# Designing a minibinder against YdeR

The target is the uncharacterized fimbrial-like protein YdeR from Escherichia coli.

Target sequence: ADVTITVNGRVVAKPCTIQTKEANVNLGDLYTRNLQQPGSASGWHNITLSLTDCPVETSAVTAIVTGSTDNTGYYKNEGTAENIQIELRDDQDAALKNGDSKTVIVDEITRNAQFPLKARAITVNGNASQGTIEALINVIYTWQ

Starting binder: SSKIKLTEKELEELIKDIREIHKAINNAMIAIAKAAKNGGPDGTELLKFLQELKMSLSFEVEVA

Folding the sequences together gives this model.
């Protein structure tokens, strides 16, 4: 429900505009010959989360990532490939597993906030089967 | 419908209270995310609700 308070004057406290509400990580079909040994992984795919038009008083944005996991603690593959997981990291190589968060500073000139992230397929136990690789990672934002 | 007039002091207090609500919601969201990290329920739907609640708590102040 909306809350509107009308008094003398107009001051609008607005959040940033959210451009990215979820990351659908779709790595397509991977050639599994390179994913047979435990710990093997694909190359990284870049994913950038964006918010725009942040108000002047907003200095930082926090992104919270959530998604289904399997017993390895990585994101579960919702595609058909077995023995494969999805790993997400930030641009500082810090892991972003289910429930993790990252905070960025709003750019003073553009009033934008960006999270340059990367994702890859990883086989913790090895012997990845052929198939599709896909995960839905929810992104929930809060700001200060 | 009637309109509620606020003094400048009352308006300042309302703005402060709204900001404290925003801060409390932010703290709750971080706590829910931490619970998910520690093996609790992932809390995704509750986090989405709190994000939407925070976004819906806005106010307009009109100066005559």
């Amino acid at each position: 429900a909306d809350v509107t308070i009308t008094v003398n004057g107009r001051v609008v406290a607005k959040p940033c505009t959210i451009q990215t509400k979820e990351a659908n990580v779709n790595l397509g079909d991977l050639y599994t010959r390179n994913l047979q040994q435990p710990g093997s992984a694909s190359g990284w795919h870049n994913i950038t989360l964006s918010l725009t038009d942040c108000p002047v008083e907003t200095s930082a944005v926090t992104a919270i990532v959530t998604g289904s996991t399997d017993n390895t603690g990585y994101y579960k593959n919702e595609g058909t490939a077995e023995n494969i997981q999805i790993e997400l990291r930030d641009d500082q190589d810090a892991a972003l597993k289910n429930g993790d968060s990252k905070t960025v500073i709003v750019d003073e000139i553009t009033r934008n906030a960006q999270f340059p992230l990367k994702a890859r397929a990883i086989t913790v136990n090895g012997n990845a089967s052929q198939g599709t690789i896909e995960a839905l990672i929810n992104v929930i934002y809060t700001w200060q | 419908s009637s309109k509620i007039k606020l003094t400048e002091k009352e308006l300042e207090e309302l703005i402060k209270d709204i900001r404290e609500i925003h801060k409390a919601i932010n703290n709750a969201m971080i706590a829910i995310a931490k619970a998910a990290k520690n093996g609790g329920p992932d809390g995704t739907e509750l986090l989405k609700f709190l994000q939407e609640l925070k976004m819906s708590l806005s106010f307009e102040v009109e100066v005559a």

All structures and binding outcomes here are predicted rather than measured.

## K34E/D42I/K48E

The K34E/D42I/K48E mutant is likely to bind far less avidly than the starting design, our first incumbent. Beforehand, binder D42 grazes target T66 and N98, binder K48 grazes target N138 and I140, and binder K34 has no steady partner. The mutant cannot be placed reliably, so contacts cannot tell us whether the charge reversals or the hydrophobic loop residue are responsible.

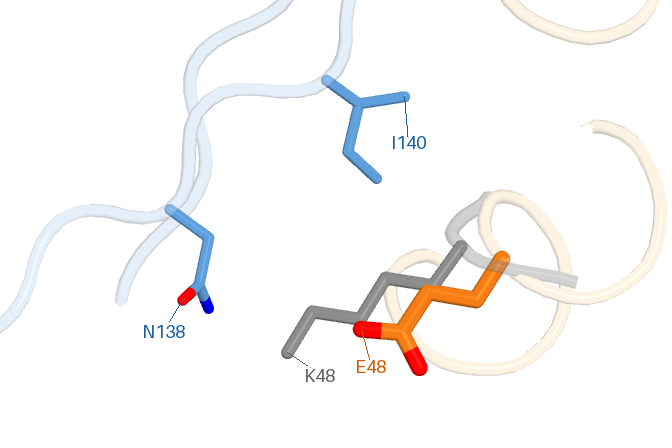
K48E beside target N138 and I140, with the old side chain gray, the new one orange and target residues blue. Throughout, dashed lines are the polar contacts of just the one model drawn; a bond that most other predictions lack is treated as absent in the text.

## D42N/V61F/E62T

With D42N/V61F/E62T present, the binder's hold is predicted to stay about the same. Binder N42 hydrogen-bonds to target N98 and the G67 backbone. In the binder's C-terminal strand, F61 and T62 form backbone hydrogen bonds along target V7 to V11. Notice that extra hydrogen bonds need not help, perhaps because they replace bonds to water.

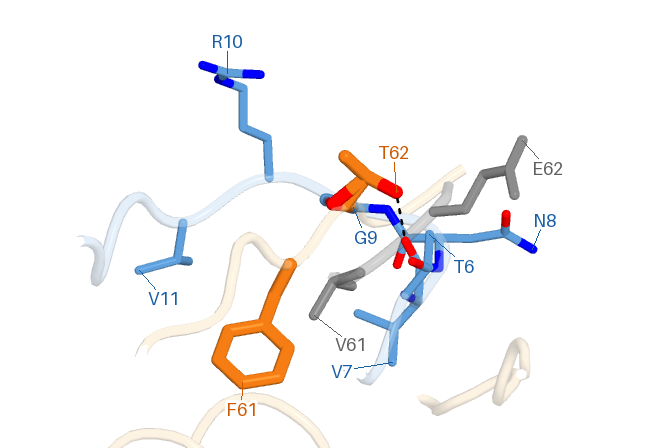
E62T and V61F along target T6 to V11.

## K54M/E62S

K54M/E62S is probably indistinguishable from the incumbent. In the binder's second helix, K54 hydrogen-bonds to target T142 and the W143 backbone. Methionine gives up both bonds but still rests against the tryptophan, suggesting that the bonds are dispensable. The pose shifts, and binder position 62 remains without a steady partner.

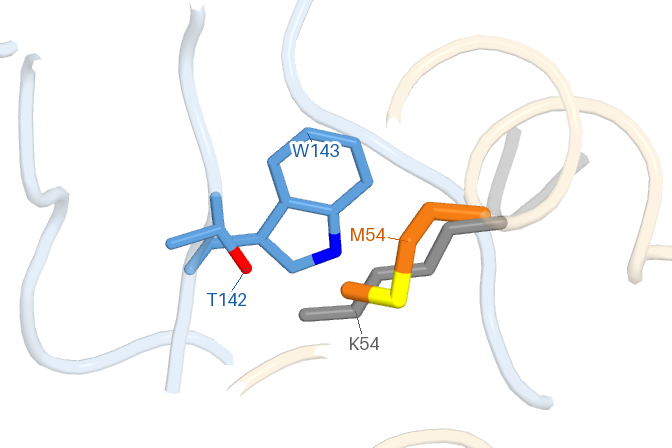
K54M beside target T142 and W143.

## L14F/D42L/V61Q

Compared with the incumbent, L14F/D42L/V61Q produces far looser predicted binding. No dependable pose emerges. Glutamine puts a polar group where binder V61 lay against target V11, while L14F enlarges a first-helix residue with no steady target contact. A hydrophobic residue at binder position 42 again accompanies a large loss, although neither mutant isolates it.

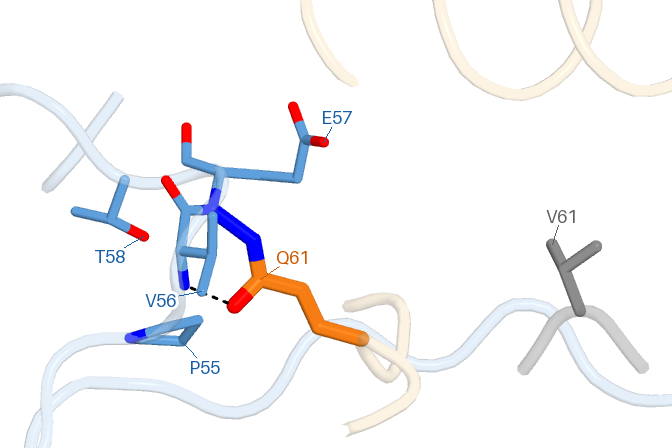
V61Q near target P55 to T58, with the old binder laid onto the new pose.

## M29Y/I30T/F59M

The M29Y/I30T/F59M mutant is likely to bind much less avidly than the incumbent. Originally, binder M29 lies against target T142, binder I30 brushes target T62 and I64, and binder F59 covers target V11 and A13. Disturbing these nonpolar side chains together may spoil the fit, but the new pose is too uncertain to show how.

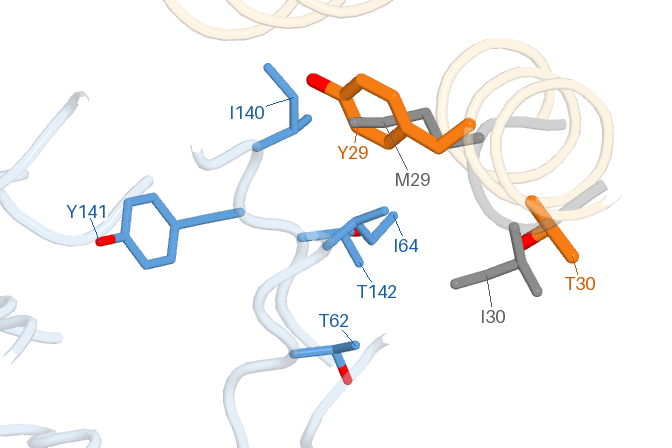
M29Y and I30T near target T62, I64 and T142.

## S56L/E62S

With S56L/E62S, the binder's grip is expected to hold level. The pose shifts, bringing the previously unengaged binder position 62 against target I5 to V7, while binder L56 finds no steady partner. Binder A33 leaves target I64, and binder M55 leaves target P15 and I18, so gains and losses may cancel.

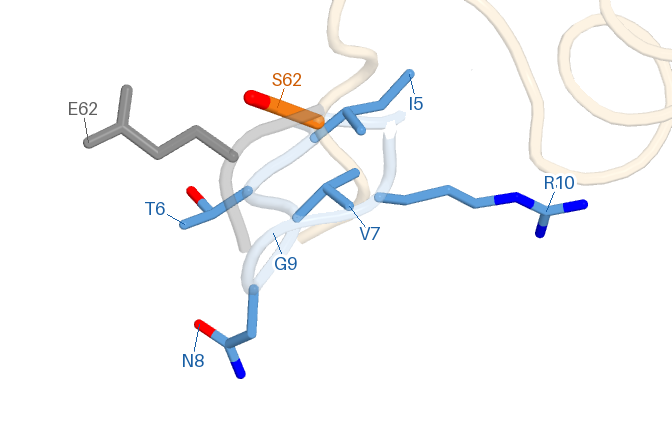
E62S along target I5 to R10.

## F59Y/V61A

For F59Y/V61A, the prediction is essentially a tie with the incumbent. Binder Y59 preserves the packing against target V11 and A13, reaches target E57 and pairs with the A13 backbone. Binder A61 exchanges packing for a backbone hydrogen bond to target V11. Such strand pairing plausibly makes the valine side chain unnecessary.

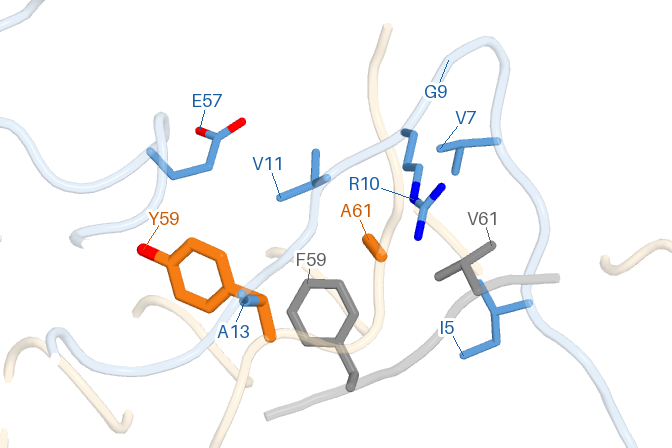
F59Y and V61A near target V11, A13 and E57.

## K37Y/K54Y/V63L

Against the incumbent, K37Y/K54Y/V63L gives looser predicted binding. Tyrosine cannot reproduce the salt bridge from binder K37 to target D100. The other replacements alter binder K54, which bonded to target T142 and W143, and binder V63, which touched target N8 and G9. Without a trustworthy pose, the missing charge pair is only one possible cause.

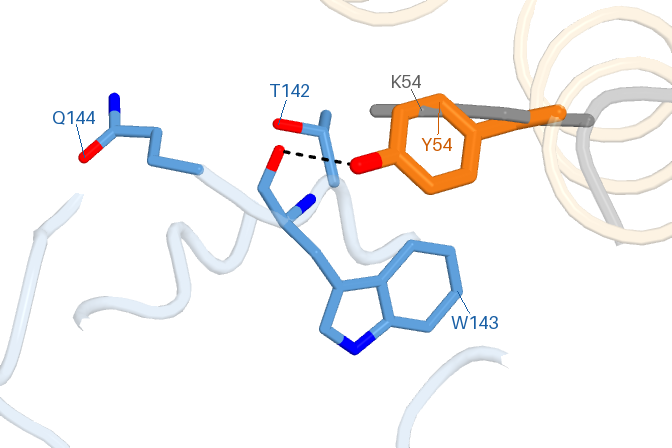
K54Y beside target T142, W143 and Q144.

## S2A/I30F/S58M

The S2A/I30F/S58M mutant is likely to bind slightly more avidly, and it becomes the incumbent. Where isoleucine scarcely reached, binder F30 settles against target T62, I64 and T142. In a binder loop, M58 lies against target K14 and P15, whereas serine only grazed target A13. Both larger side chains plausibly bury more nonpolar surface, though neither is tested alone. Binder A2 makes no steady contact, and binder A33 loses target I64 as the pose shifts.

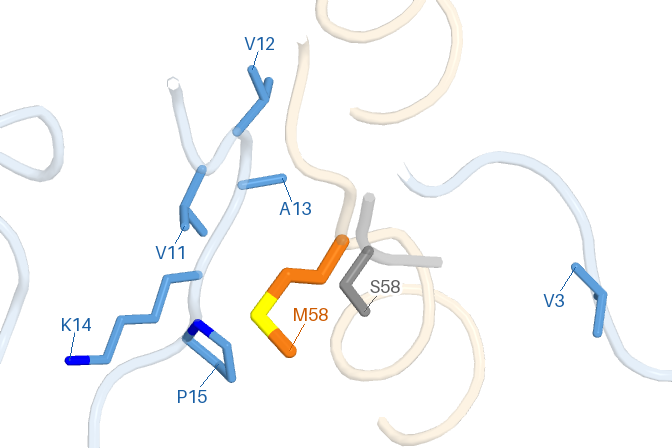
S58M near target A13, K14 and P15.

## A2Y/K3Q

With A2Y/K3Q added, the binder's hold is predicted to remain comparable. Binder Y2 stays unengaged, and binder Q3 only skims target T4 and T6, much as lysine skimmed T6. The pose shifts and contacts are exchanged elsewhere, but the added ring apparently has nothing to grip.

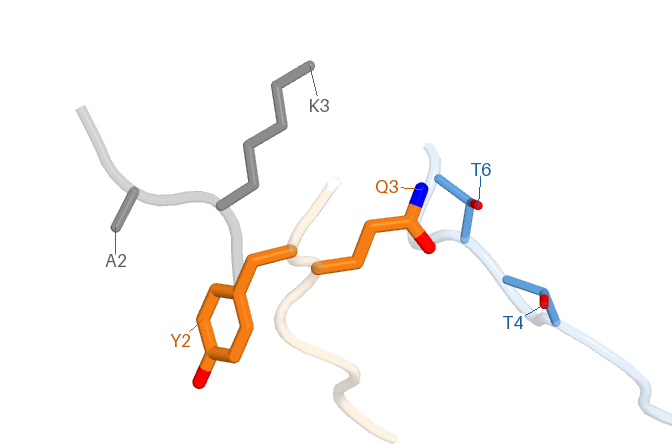
K3Q and A2Y near target T4 and T6, with the old binder laid onto the new pose.

## K3T/M58L/F59M

K3T/M58L/F59M is probably on a par with the incumbent. Binder L58 retains methionine's contacts with target K14 and P15, suggesting that either aliphatic side chain serves. Binder T3 gains a backbone bond to target D2, while binder M59 gives up phenylalanine's packing against target I5 and V12. Tolerance of F59M here hints that the earlier M29Y/I30T/F59M loss arose in the helix.

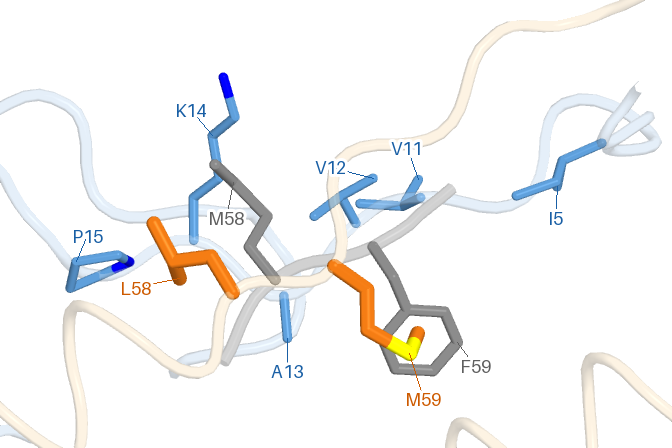
M58L and F59M near target I5 and V11 to P15.

## K54L/V61A

Compared with the incumbent, K54L/V61A produces tighter predicted binding, and both replacements carry forward. Binder L54 packs against target T142 and W143 without lysine's hydrogen bonds, while binder A61 loses valine's contact with target V12. Elsewhere, binder H22 engages target W143 and binder A33 regains target I64. Leucine may suit this site because it has no charge to bury. However, methionine here brought no gain in an earlier combination, and the credit belongs to the pair.

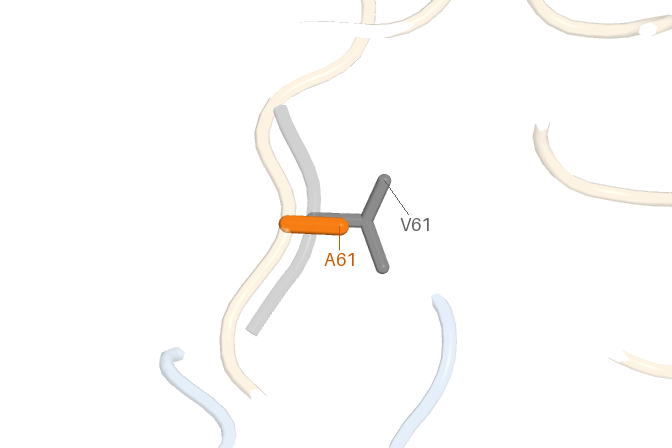
V61A, with the old binder laid onto the new pose and no target residue close enough to draw.

## S1H/F59T/V63Y

The S1H/F59T/V63Y mutant is likely to bind about as well as the incumbent. Binder Y63 trades a glancing contact with target N8 for packing and a hydrogen bond at target E57. Binder H1 and T59 touch the target only lightly. As the pose shifts, binder M55 loses target W143, possibly offsetting the gains.

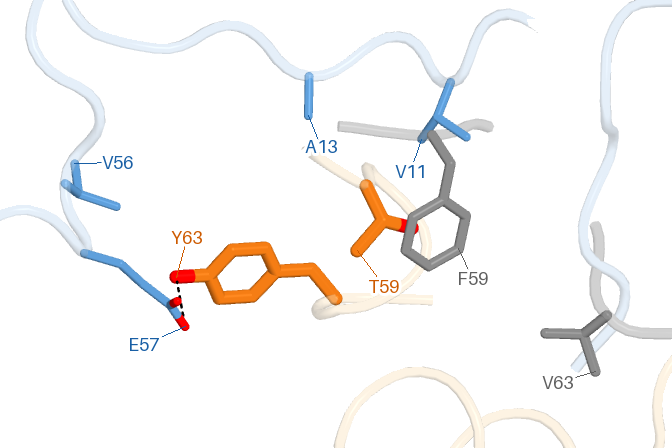
V63Y and F59T near target V11, A13 and E57, with the old binder laid onto the new pose.

## M55F/F59S

Given M55F/F59S, the binder's grip is expected to change little. In a shifted pose, binder F55 keeps methionine's contact with target P15 but not W143. Binder S59 is marginal to the interface, as F59 is in the incumbent, which may explain why the ring can be spared.

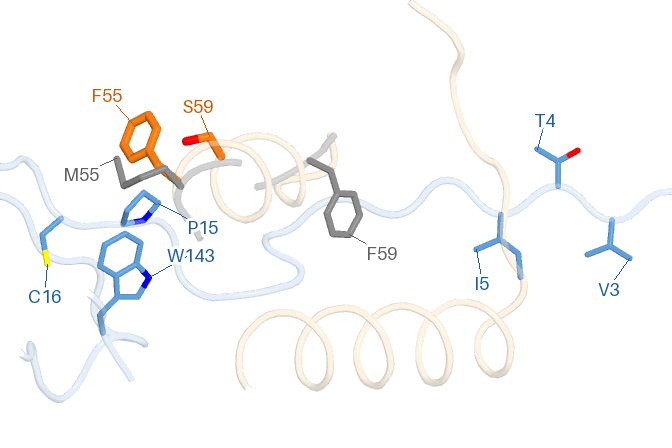
M55F and F59S near target V3, I5, P15 and W143.

## K3I/H22R/K23R

K3I/H22R/K23R is predicted to be slightly tighter, and it takes over as incumbent. In the binder's first helix, R22 loses histidine's backbone-directed hydrogen bond to target W143 but lies against both W143 and Q144. Arginine's long, flat-tipped side chain may suit this aromatic neighborhood. Binder R23 and I3 only brush target Q144 and R10, respectively. Binder Q51 and M55 also gain target I18, so the benefit could be distributed.

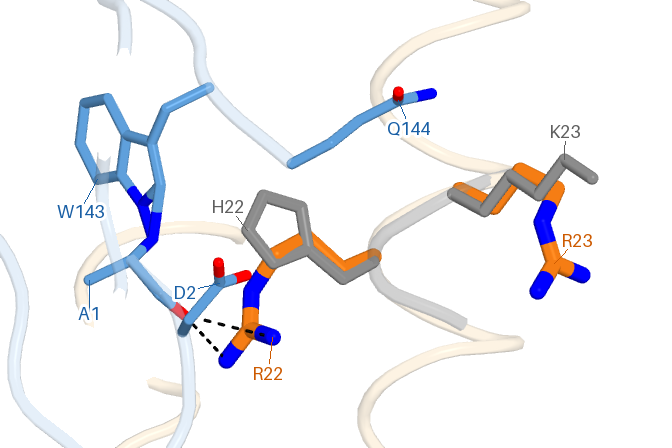
H22R and K23R near target W143 and Q144.

## E12K/F59Y

Relative to the incumbent, E12K/F59Y yields slightly tighter predicted binding, and both replacements are kept. Binder Y59 retains phenylalanine's packing and backbone bond at target A13 and adds target V11. Binder K12, like the glutamate before it, has no steady partner. The extra packing may help, but F59Y was part of a tie earlier, and an indirect charge effect remains possible.

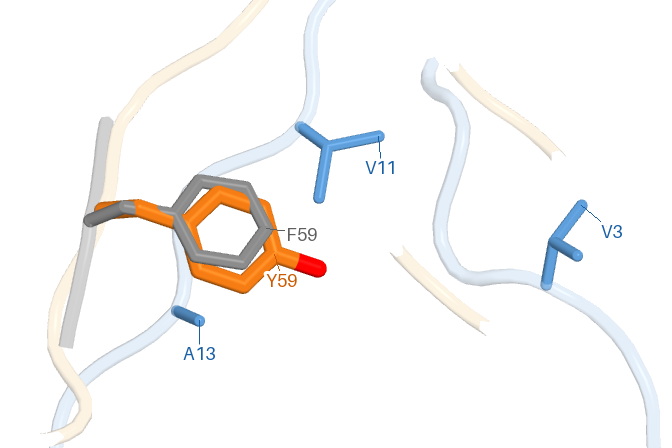
F59Y beside target V3, V11 and A13.

## N26S/D42N

The N26S/D42N mutant is likely to bind about as avidly as the incumbent. Binder S26 preserves asparagine's hydrogen bonds to target T142 and the W143 backbone, although it packs less extensively. Binder N42 only skims the surface around target T66 and N98. A smaller polar side chain seems adequate at binder position 26.

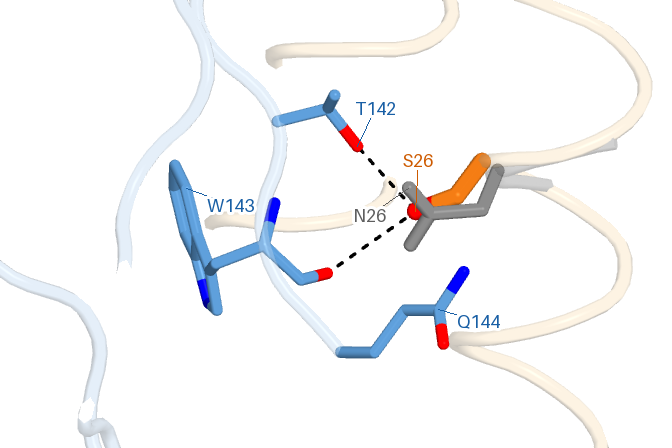
N26S beside target T142, W143 and Q144.

## E8K/N26S

With E8K/N26S present, the binder's hold is predicted to stay level. Binder position 8 has no steady contact with either charge. This time binder S26 loses the bond to target W143 but keeps the one to T142, suggesting that the former is expendable.

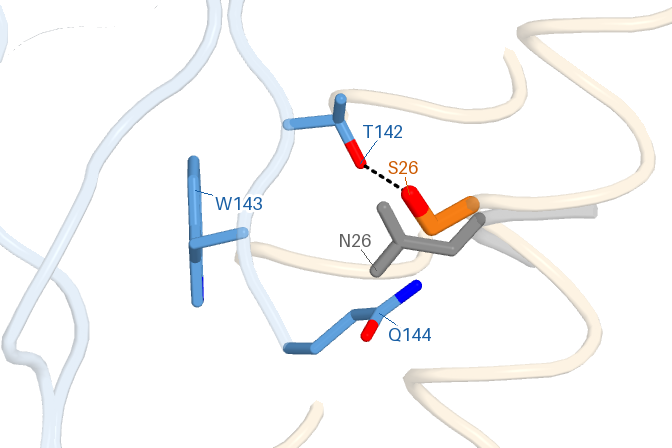
N26S with target T142 to Q144.

## The final design

The best design is the incumbent established by E12K/F59Y, carrying S2A/K3I/E12K/H22R/K23R/I30F/K54L/S58M/F59Y/V61A. It is predicted to bind far better than the start, with moderate confidence in the modelled interface.

Final binder: SAIIKLTEKELKELIKDIREIRRAINNAMFAIAKAAKNGGPDGTELLKFLQELLMSLMYEAEVA

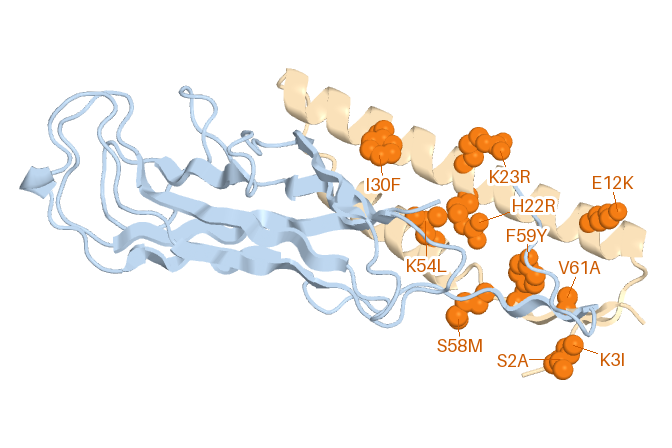
The final complex, with the target pale blue, the binder pale orange and side chains that differ from the start as orange spheres.

## What YdeR wants from a binder

The predictions favor two helices presenting nonpolar side chains to target T62, I64, I140 and T142, supplied here by binder M29, F30, A33, L47 and L54. Binder M55 and M58 extend this cover to target P15, and binder R22 lies along target W143 and Q144.

Polar contacts accompany that packing. The favored designs keep a small hydrogen-bonding residue at binder position 26 for target T142, a positive charge at binder 37 for target D100, and hydrogen bonds from binder T44 and Q51 to target T66 and the Y141 backbone.

Binder positions 59 to 63 pair as a strand with target G9 to A13, with binder E60 forming a salt bridge to target R10. This strand accepts varied side chains, and the best design uses tyrosine at 59 and alanine at 61.

The predictions disfavor combinations that put a hydrophobic residue at binder position 42, glutamates at 34 and 48, glutamine at 61, tyrosines at 37 and 54, or M29Y with I30T. Each warning comes from several replacements made together, so none establishes a single cause.